Designing a minibinder against an SCP2 domain-containing protein

The target is an SCP2 domain-containing protein from Bacillales, or one domain of it: MNHELFSVEWVEQVEKEMKKGPSLERKNSVEPNYWNWIENCKKNLNIKLALVMKNDDGQNDRYAYFNIKEGEVVNGYIGTFEERGSADVVLSGTKADWIEVIEGPRNLTQNMMYRKIKLAQGNIHFFFRNIYYFVELLRCGLRVPIQEKLTSS

Its site is mostly helical and mixes aromatic and aliphatic side chains with polar and charged ones, including several arginines.

The binder begins as this 91-residue sequence: GDDDDFVEFDLEDLFDLLDFVIDRSSEDIASLVFAVLFQMFQYAFYNDSSSSPDEFRISRESFEKLLDLLDKAESGDFTDEEVEEIIDDIP

In silico complex, binder last:
């Protein structure tokens, strides 16, 4: 069942995957100290995260918001541009950029290295202090079936 | 030896560097550089390095590549291909 990227149906599936967390295969692929570091991040992580899909023509950017308490996703929803002031972290990219995050081989950090995904709002020290939490949250959460592909599917 | 081939950071070092890059360039450039840096550190966690939650290490070669990126970022004259050349061994 494939949903339009940044639709209500999409964000609901993303929320479910974020609540499940990383797969056992993913957890086993990295040394335990990495996961211990992430668990320590979660203990005091009470934030609203926003993901922004920028439209190339400058119209109708889409915002997905996630409320996080003690590192656990409480809920996700599609919200408005005006709500961005309440988000602690805003990550932005184009539709193609988000498809690359979802379908491609690169993680969040790599997509930031190539200037695809950007920290549009948020305290930069806070963001990088918790970077691997965000990396793994998006890795597990955004891997949901979508209608769009990087190339013809 | 092999120990001389690495550079180590604690979190205080990293945030001092972050503030330096922000002052020198911008938050956008600092985000780019630090994304590169933390991707390099992520490899340490993949390979059972001596890295811990409060201590990060990268090869001296990788650190020199980071310094080159900082120089290019300051000039504003670099491309995605040049970024790839600096970090092409990162998955």
């Amino acid at each position: 069942m494939n949903h339009e990227l940044f639709s209500v149906e999409w964000v609901e599936q993303v929320e479910k995957e974020m609540k499940k967390g990383p797969s056992l295969e993913r957890k086993n692929s990295v040394e335990p100290n990495y996961w211990n570091w992430i668990e320590n991040c979660k203990k005091n992580l009470n934030i609203k995260l926003a993901l922004v899909m920028k439209n190339d023509d400058g119209q109708n950017d889409r915002y997905a918001y996630f409320n996080i308490k003690e590192g656990e996703v409480v809920n996700g929803y599609i919200g408005t541009f005006e709500e961005r002031g309440s988000a602690d972290v805003v990550l932005s990219g184009t539709k193609a950029d988000w498809i690359e995050v979802i379908e491609g081989p690169r993680n969040l950090t790599q997509n930031m290295m190539y200037r695809k995904i950007k920290l549009a709002q948020g305290n930069i020290h806070f963001f990088f202090r918790n970077i691997y939490y965000f990396v793994e949250l998006l890795r597990c959460g955004l891997r949901v079936p979508i209608q769009e592909k990087l190339t013809s599917s | 030896g092999d120990d001389d081939d690495f550079v180590e950071f604690d979190l205080e070092d990293l945030f001092d560097l972050l503030d330096f890059v922000i002052d020198r360039s911008s938050e956008d450039i600092a985000s780019l550089v630090f994304a590169v840096l933390f991707q390099m550190f992520q490899y340490a966690f993949y390979n059972d390095s001596s890295s811990s939650p409060d201590e990060f290490r990268i090869s001296r070669e990788s650190f020199e590549k980071l310094l080159d990126l900082l120089d290019k970022a300051e000039s504003g004259d670099f491309t995605d291909e040049e970024v790839e050349e600096i970090i092409d061994d990162i998955p």

All structures and binding effects here are inferred by computation, not observed. Each variant is made from the best design so far, the parent sequence, and compared with it.

Problem. After A35L and Y46E, does the binder bind more or less avidly?

Solution. More avidly, by prediction, and both replacements are kept. In binder helix 2, Leu35 retains alanine's contacts with target Met112 and Met113 and also reaches Thr109 and Phe128. Glu46 turns a hydrogen bond to target Arg26 into a salt bridge. Fuller packing and charge pairing may both help.

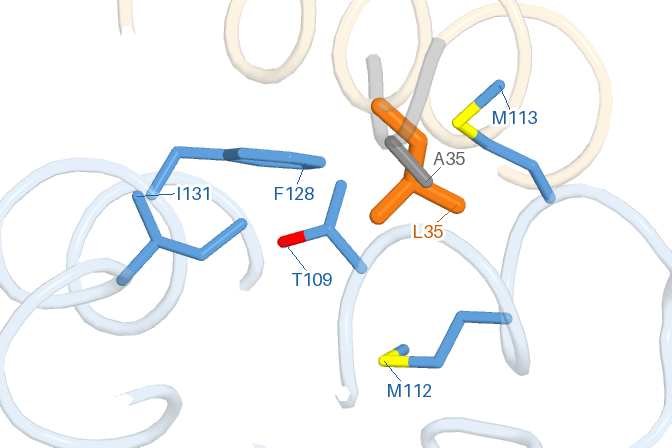
A35L, old side chain gray and new orange, with target Thr109, Met112, Met113 and Phe128 in blue. The close-ups each come from a single predicted structure, whose polar contacts are dashed; only those that persist from model to model count as bonds in the text.

Problem. With L11Q, F15N, F34S and D54G, would the binder hold on more firmly?

Solution. Yes, the modelled hold is firmer, and all four carry forward. In binder helix 1, Gln11 stays against target Trp37 and adds a hydrogen bond to Asn40, while Asn15 keeps only target Arg129, losing His125 and Phe128. Binder Ser34 still meets target Phe128, and loop residue Gly54 gains a backbone hydrogen bond to target Asn33. The new bonds may outweigh the lost aromatic bulk.

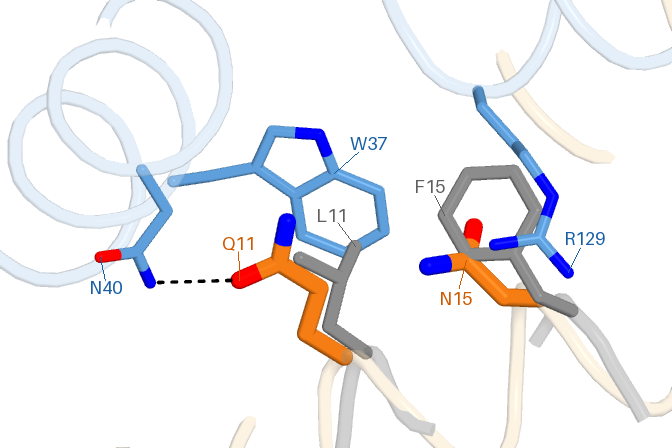
F15N and L11Q near target Trp37, Asn40 and Arg129, with the old binder overlaid on the new pose.

Problem. Rank E27D with E46Q against the parent sequence: which binds more strongly?

Solution. The parent sequence, as computed. Binder Asp27 still touches target Ile124, but neutral Gln46 trades salt bridges with target Arg26 and Arg139 for a hydrogen bond to Arg26. The missing charge is the likelier cost.

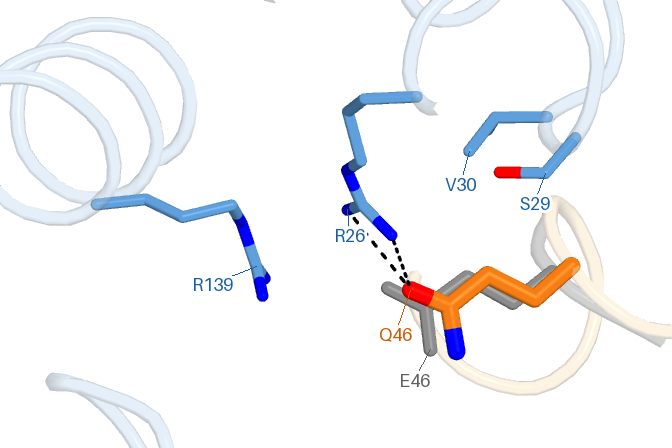
E46Q beside target Arg26, Val30 and Arg139.

Problem. Are L14Q and I90V predicted to strengthen or weaken binding?

Solution. To weaken it. Binder Gln14 keeps target Trp37 and adds a hydrogen bond to Tyr132, while the shorter Val90 loses target Met113. Reduced hydrophobic packing at either position could be responsible.

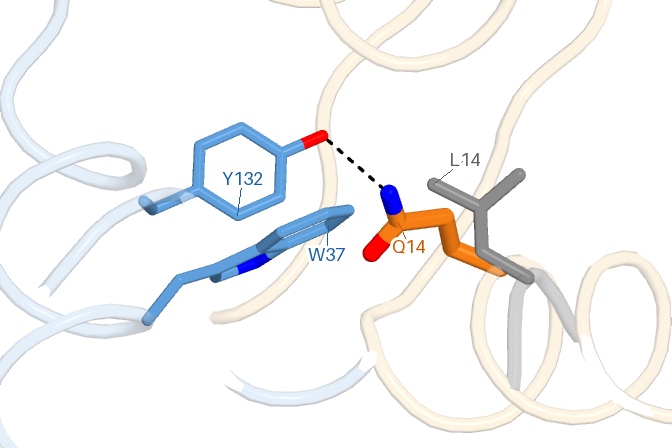
L14Q beside target Trp37 and Tyr132.

Problem. After S31I, F38V, Q42T and P53S, is binding more or less avid?

Solution. Less avid, the prediction says. Binder Ile31 sits more fully against target Ile124 and Phe128, but Val38 loses target Trp37, Thr42 loses hydrogen bonds to target Tyr34 and Tyr132, and Ser53 makes no lasting contact. Shortening residues 38 and 42 plausibly costs the most.

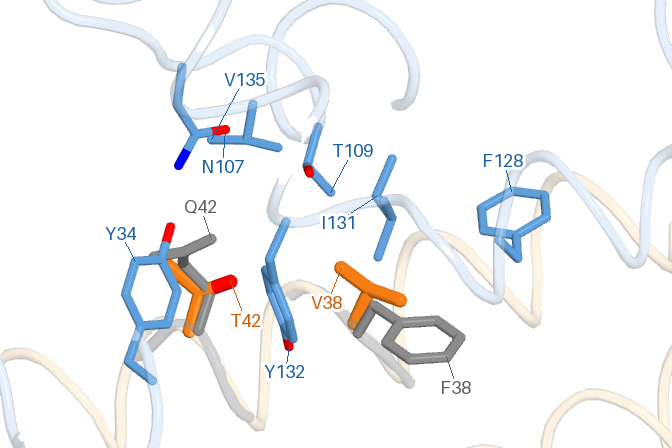
F38V and Q42T among target Tyr34, Phe128, Ile131 and Tyr132.

Problem. Would L18K, S34D, E55D and D88N give a firmer hold?

Solution. No, the predicted hold is far weaker, with no reliable placement of the binder. In the parent sequence, Leu18 and Ser34 both lie against target Phe128, so charges beside that ring may be poorly tolerated.

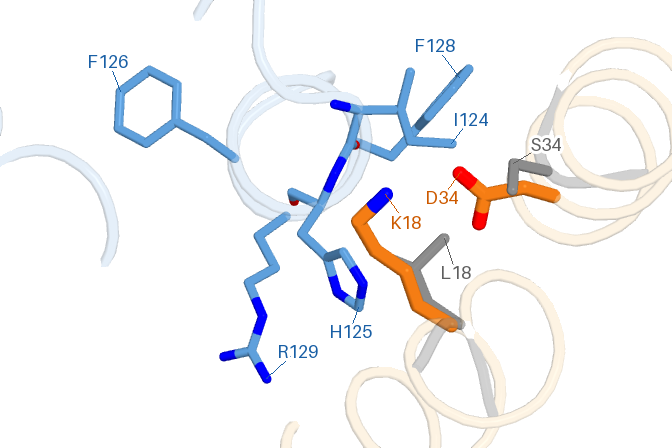
L18K and S34D, overlaid on the earlier pose, near target His125, Phe128 and Arg129.

Problem. Which binds more strongly, the variant with Q11V and P53Y or the parent sequence?

Solution. The parent sequence is expected to. Binder Val11 gives up target Trp37 and Asn40, and Tyr53 finds no stable partner. Binder Gly54 and Glu55 also lose their backbone hydrogen bonds to target Asn33, suggesting a disturbed loop.

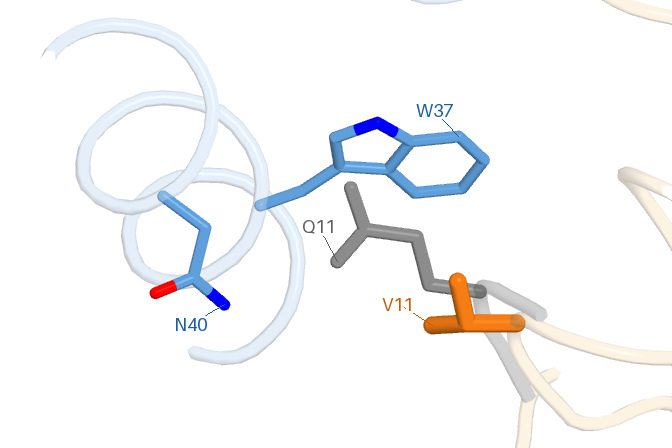
Q11V beside target Trp37 and Asn40.

Problem. Do S52Y and I90Q strengthen or weaken predicted binding?

Solution. They weaken it. Binder Tyr52 preserves the backbone hydrogen bond to target Asn33, but polar Gln90 loses target Met113, hinting again that nonpolar contact there matters.

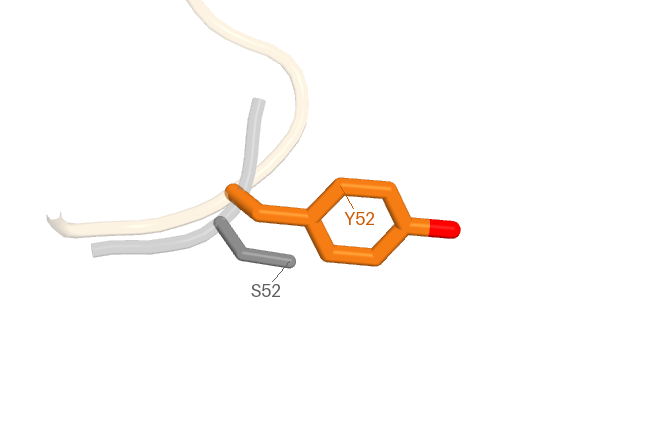
S52Y, with no target residue near enough to draw.

Problem. After F41V, E46T and E55A, does the binder bind more or less avidly?

Solution. Less avidly, as modelled. Binder Val41 settles against target Trp37 and Tyr132, where phenylalanine only grazes Tyr132. However, Thr46 forfeits the arginine salt bridges and Ala55 loses its bond to target Asn33, losses that probably outweigh the gain.

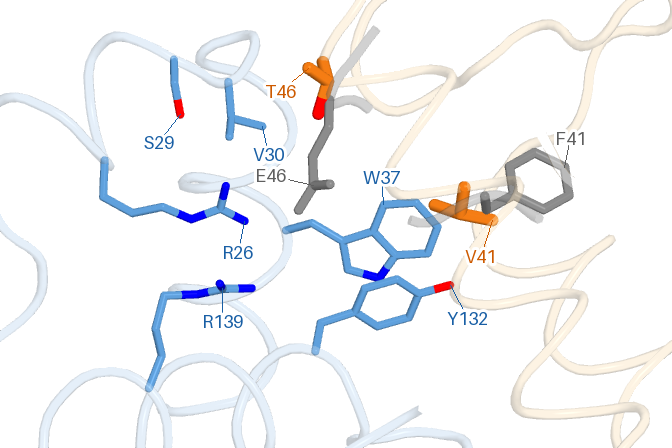
E46T and F41V with target Arg26, Trp37, Tyr132 and Arg139.

Problem. Given L35F, F45Y and P53L, would the binder grip more firmly?

Solution. No, far less firmly, by prediction. Binder Phe35 adds target Phe127, Tyr45 loses target Tyr132, and Leu53, like proline, only brushes target Asn33. Crowding by the ring or the new hydroxyl is possible, but the contacts hardly explain so large a drop.

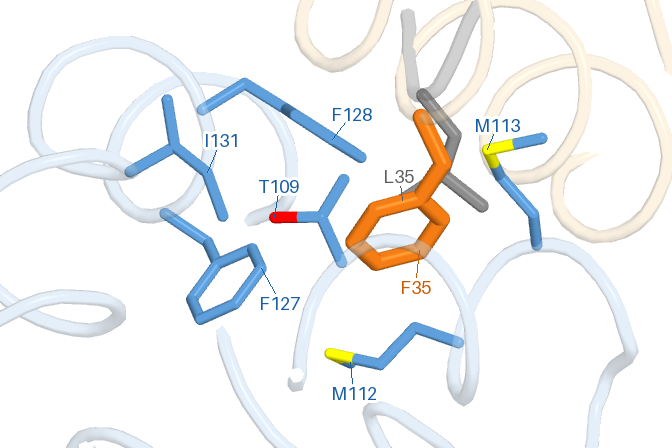
L35F among target Met112, Met113, Phe127 and Phe128.

Problem. Rank L18R, F41L and F56Y together against the parent sequence: which is stronger?

Solution. The parent sequence, by a wide computed margin, and the variant's position is uncertain. Before replacement, binder Phe41 grazes target Tyr132, Phe56 meets target Asn33 and Trp37, and Leu18 meets target Phe128 and Arg129. A positive charge at 18, near that arginine, is again a suspect.

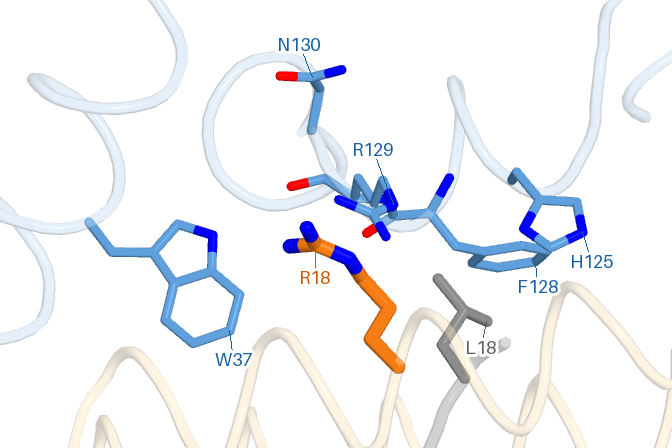
L18R, overlaid on the earlier pose, near target His125, Phe128 and Arg129.

Problem. Are D19N and E46K predicted to strengthen or weaken binding?

Solution. To weaken it greatly, leaving no trustworthy model of the complex. In the parent sequence, Asp19 pairs with target Arg129 and hydrogen-bonds to His125, while Glu46 pairs with target Arg26 and Arg139. Both acids disappear, and lysine probably adds repulsion.

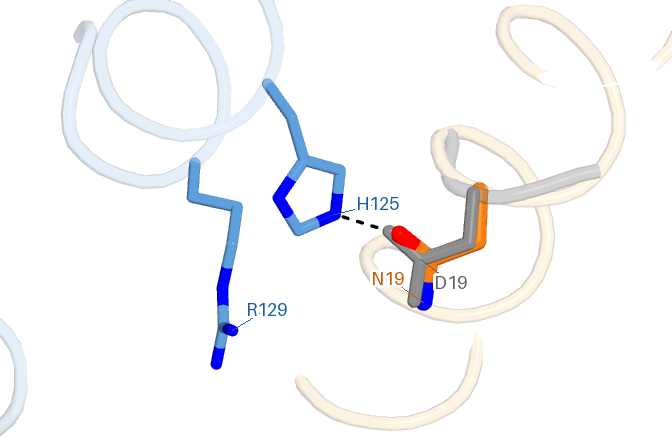
D19N beside target His125 and Arg129.

Problem. After N15F, D19S and S34A, is binding more or less avid?

Solution. More avid, by prediction, and this becomes the parent sequence. The binder's restored Phe15 lies against target Trp37 as well as Arg129, and Ala34 offers target Phe128 a methyl group in place of a polar side chain. Binder Ser19 loses the salt bridge and only skims target His125. Nonpolar packing may drive the gain, and the acid at 19 appears dispensable here.

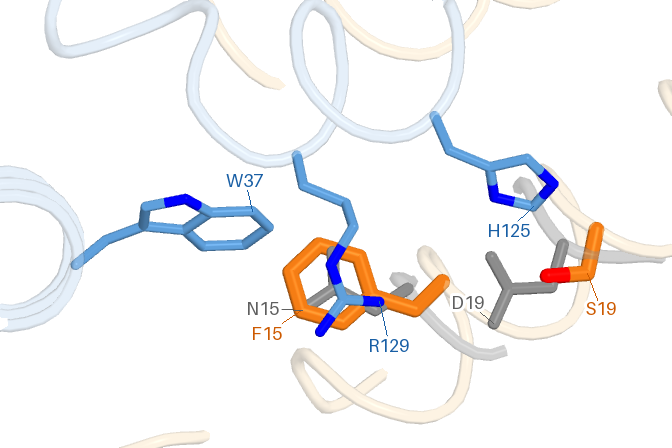
N15F and D19S with target Trp37, His125 and Arg129.

Problem. Would A30L and I90M make the hold firmer?

Solution. No, it is computed to be much weaker, with no dependable bound arrangement. In the parent sequence, Ala30 just reaches target Ile124 and Ile90 rests on target Met113. Leucine may not fit at 30, though the change at 90 could also matter.

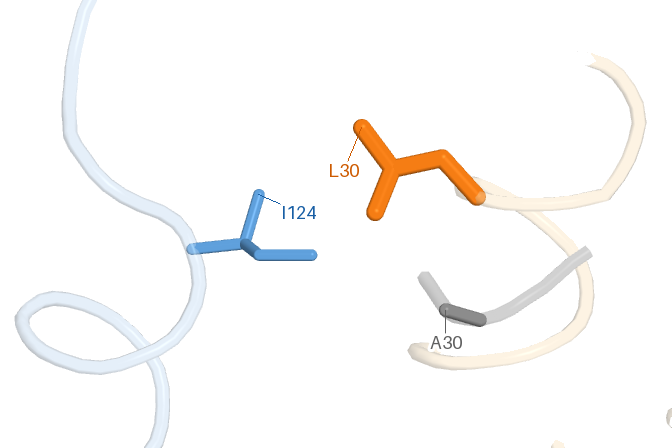
A30L, overlaid on the earlier pose, beside target Ile124.

Problem. Set D10T with F38T against the parent sequence: which binds more strongly?

Solution. The parent sequence is predicted to be far stronger. Binder residue 10 has no lasting contact either way. Thr38 keeps target Ile131 and Tyr132 but loses Trp37 and Phe128, so the missing ring is the probable cause.

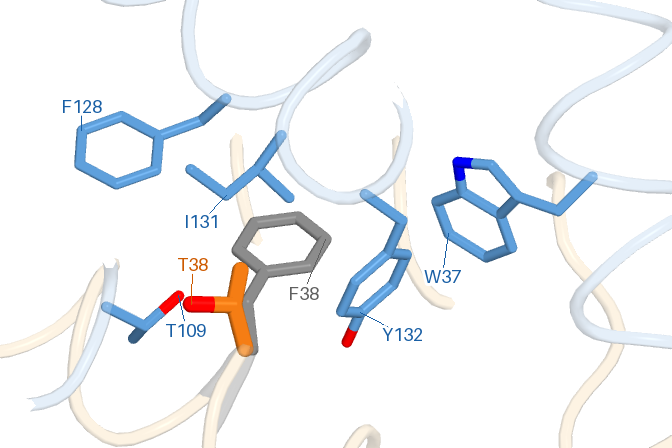
F38T among target Trp37, Phe128, Ile131 and Tyr132.

Problem. Do I22L, A34S and E55T strengthen or weaken modelled binding?

Solution. They weaken it. Binder residue 22 still meets target Ile124 and His125, 34 still meets target Phe128, and 55 still bonds to target Asn33. The contacts leave this result unexplained.

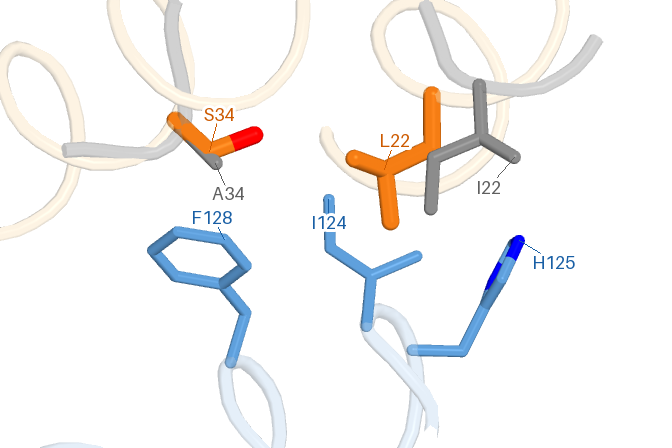
I22L and A34S with target Ile124, His125 and Phe128.

Problem. After L35M, E46K and I90L, does the binder bind more or less avidly?

Solution. Far less avidly, as computed. Binder Met35 adds target Ile131 and Leu90 keeps target Met113, but Lys46 loses the arginine salt bridges. Charge reversal is the likeliest cause, since every variant that removes Glu46 fares worse.

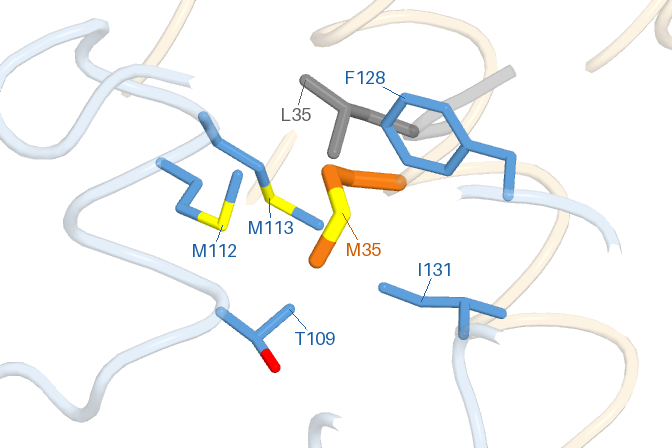
L35M among target Met112, Met113, Phe128 and Ile131.

Problem. With L18A, F45L, S50M and V83D, would the binder hold on more firmly?

Solution. No, much less firmly by prediction, and it cannot be placed with confidence. Alanine shortens the binder's reach toward target His125 and Phe128, and Leu45 removes a ring from target Tyr34 and Tyr132. Met50 lacks the hydroxyl with which serine can bond to target Asn33, while the original Val83 only grazes target Arg115. Any of these changes could contribute.

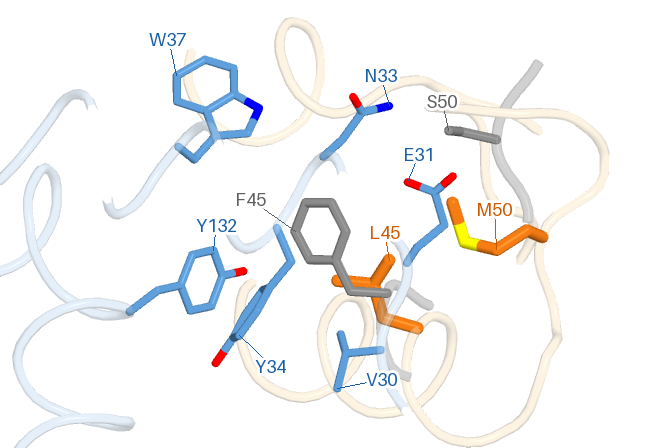
F45L and S50M near target Glu31, Asn33, Tyr34 and Tyr132.

The best design carries L11Q, D19S, F34A, A35L, Y46E and D54G. Its modelled interface is confident, and it is predicted to bind far better than the start: GDDDDFVEFDQEDLFDLLSFVIDRSSEDIASLVALVLFQMFQYAFENDSSSSPGEFRISRESFEKLLDLLDKAESGDFTDEEVEEIIDDIP

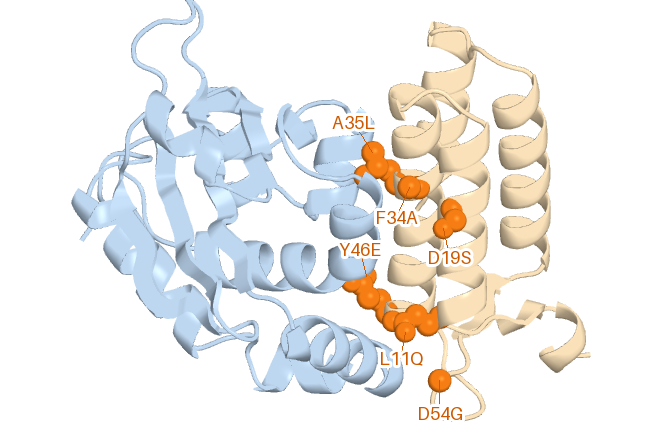
The final complex, target pale blue and binder pale orange, with side chains that differ from the start as orange spheres.

What does this target want from a binder? Replacements always come in groups here, so preferences at single positions are inferences. The predictions favor a helix 2 with leucine at 35 against target Met112, Met113 and Phe128, and phenylalanine at 38 and 45 among the target's aromatic rings. They favor glutamine at 42, bonding to target Tyr34 and Tyr132, and glutamate at 46, pairing with target Arg26 and Arg139.

Around that core, they favor nonpolar Leu14, Phe15, Leu18 and Ile22 on binder helix 1, small residues at 30 and 34, isoleucine at 90 against target Met113, and a loop around Gly54 whose backbone can bond to target Asn33. They disfavor positive charge at binder positions 18 and 46, a small side chain at 38, and probably extra bulk at 30 or a ring at 35.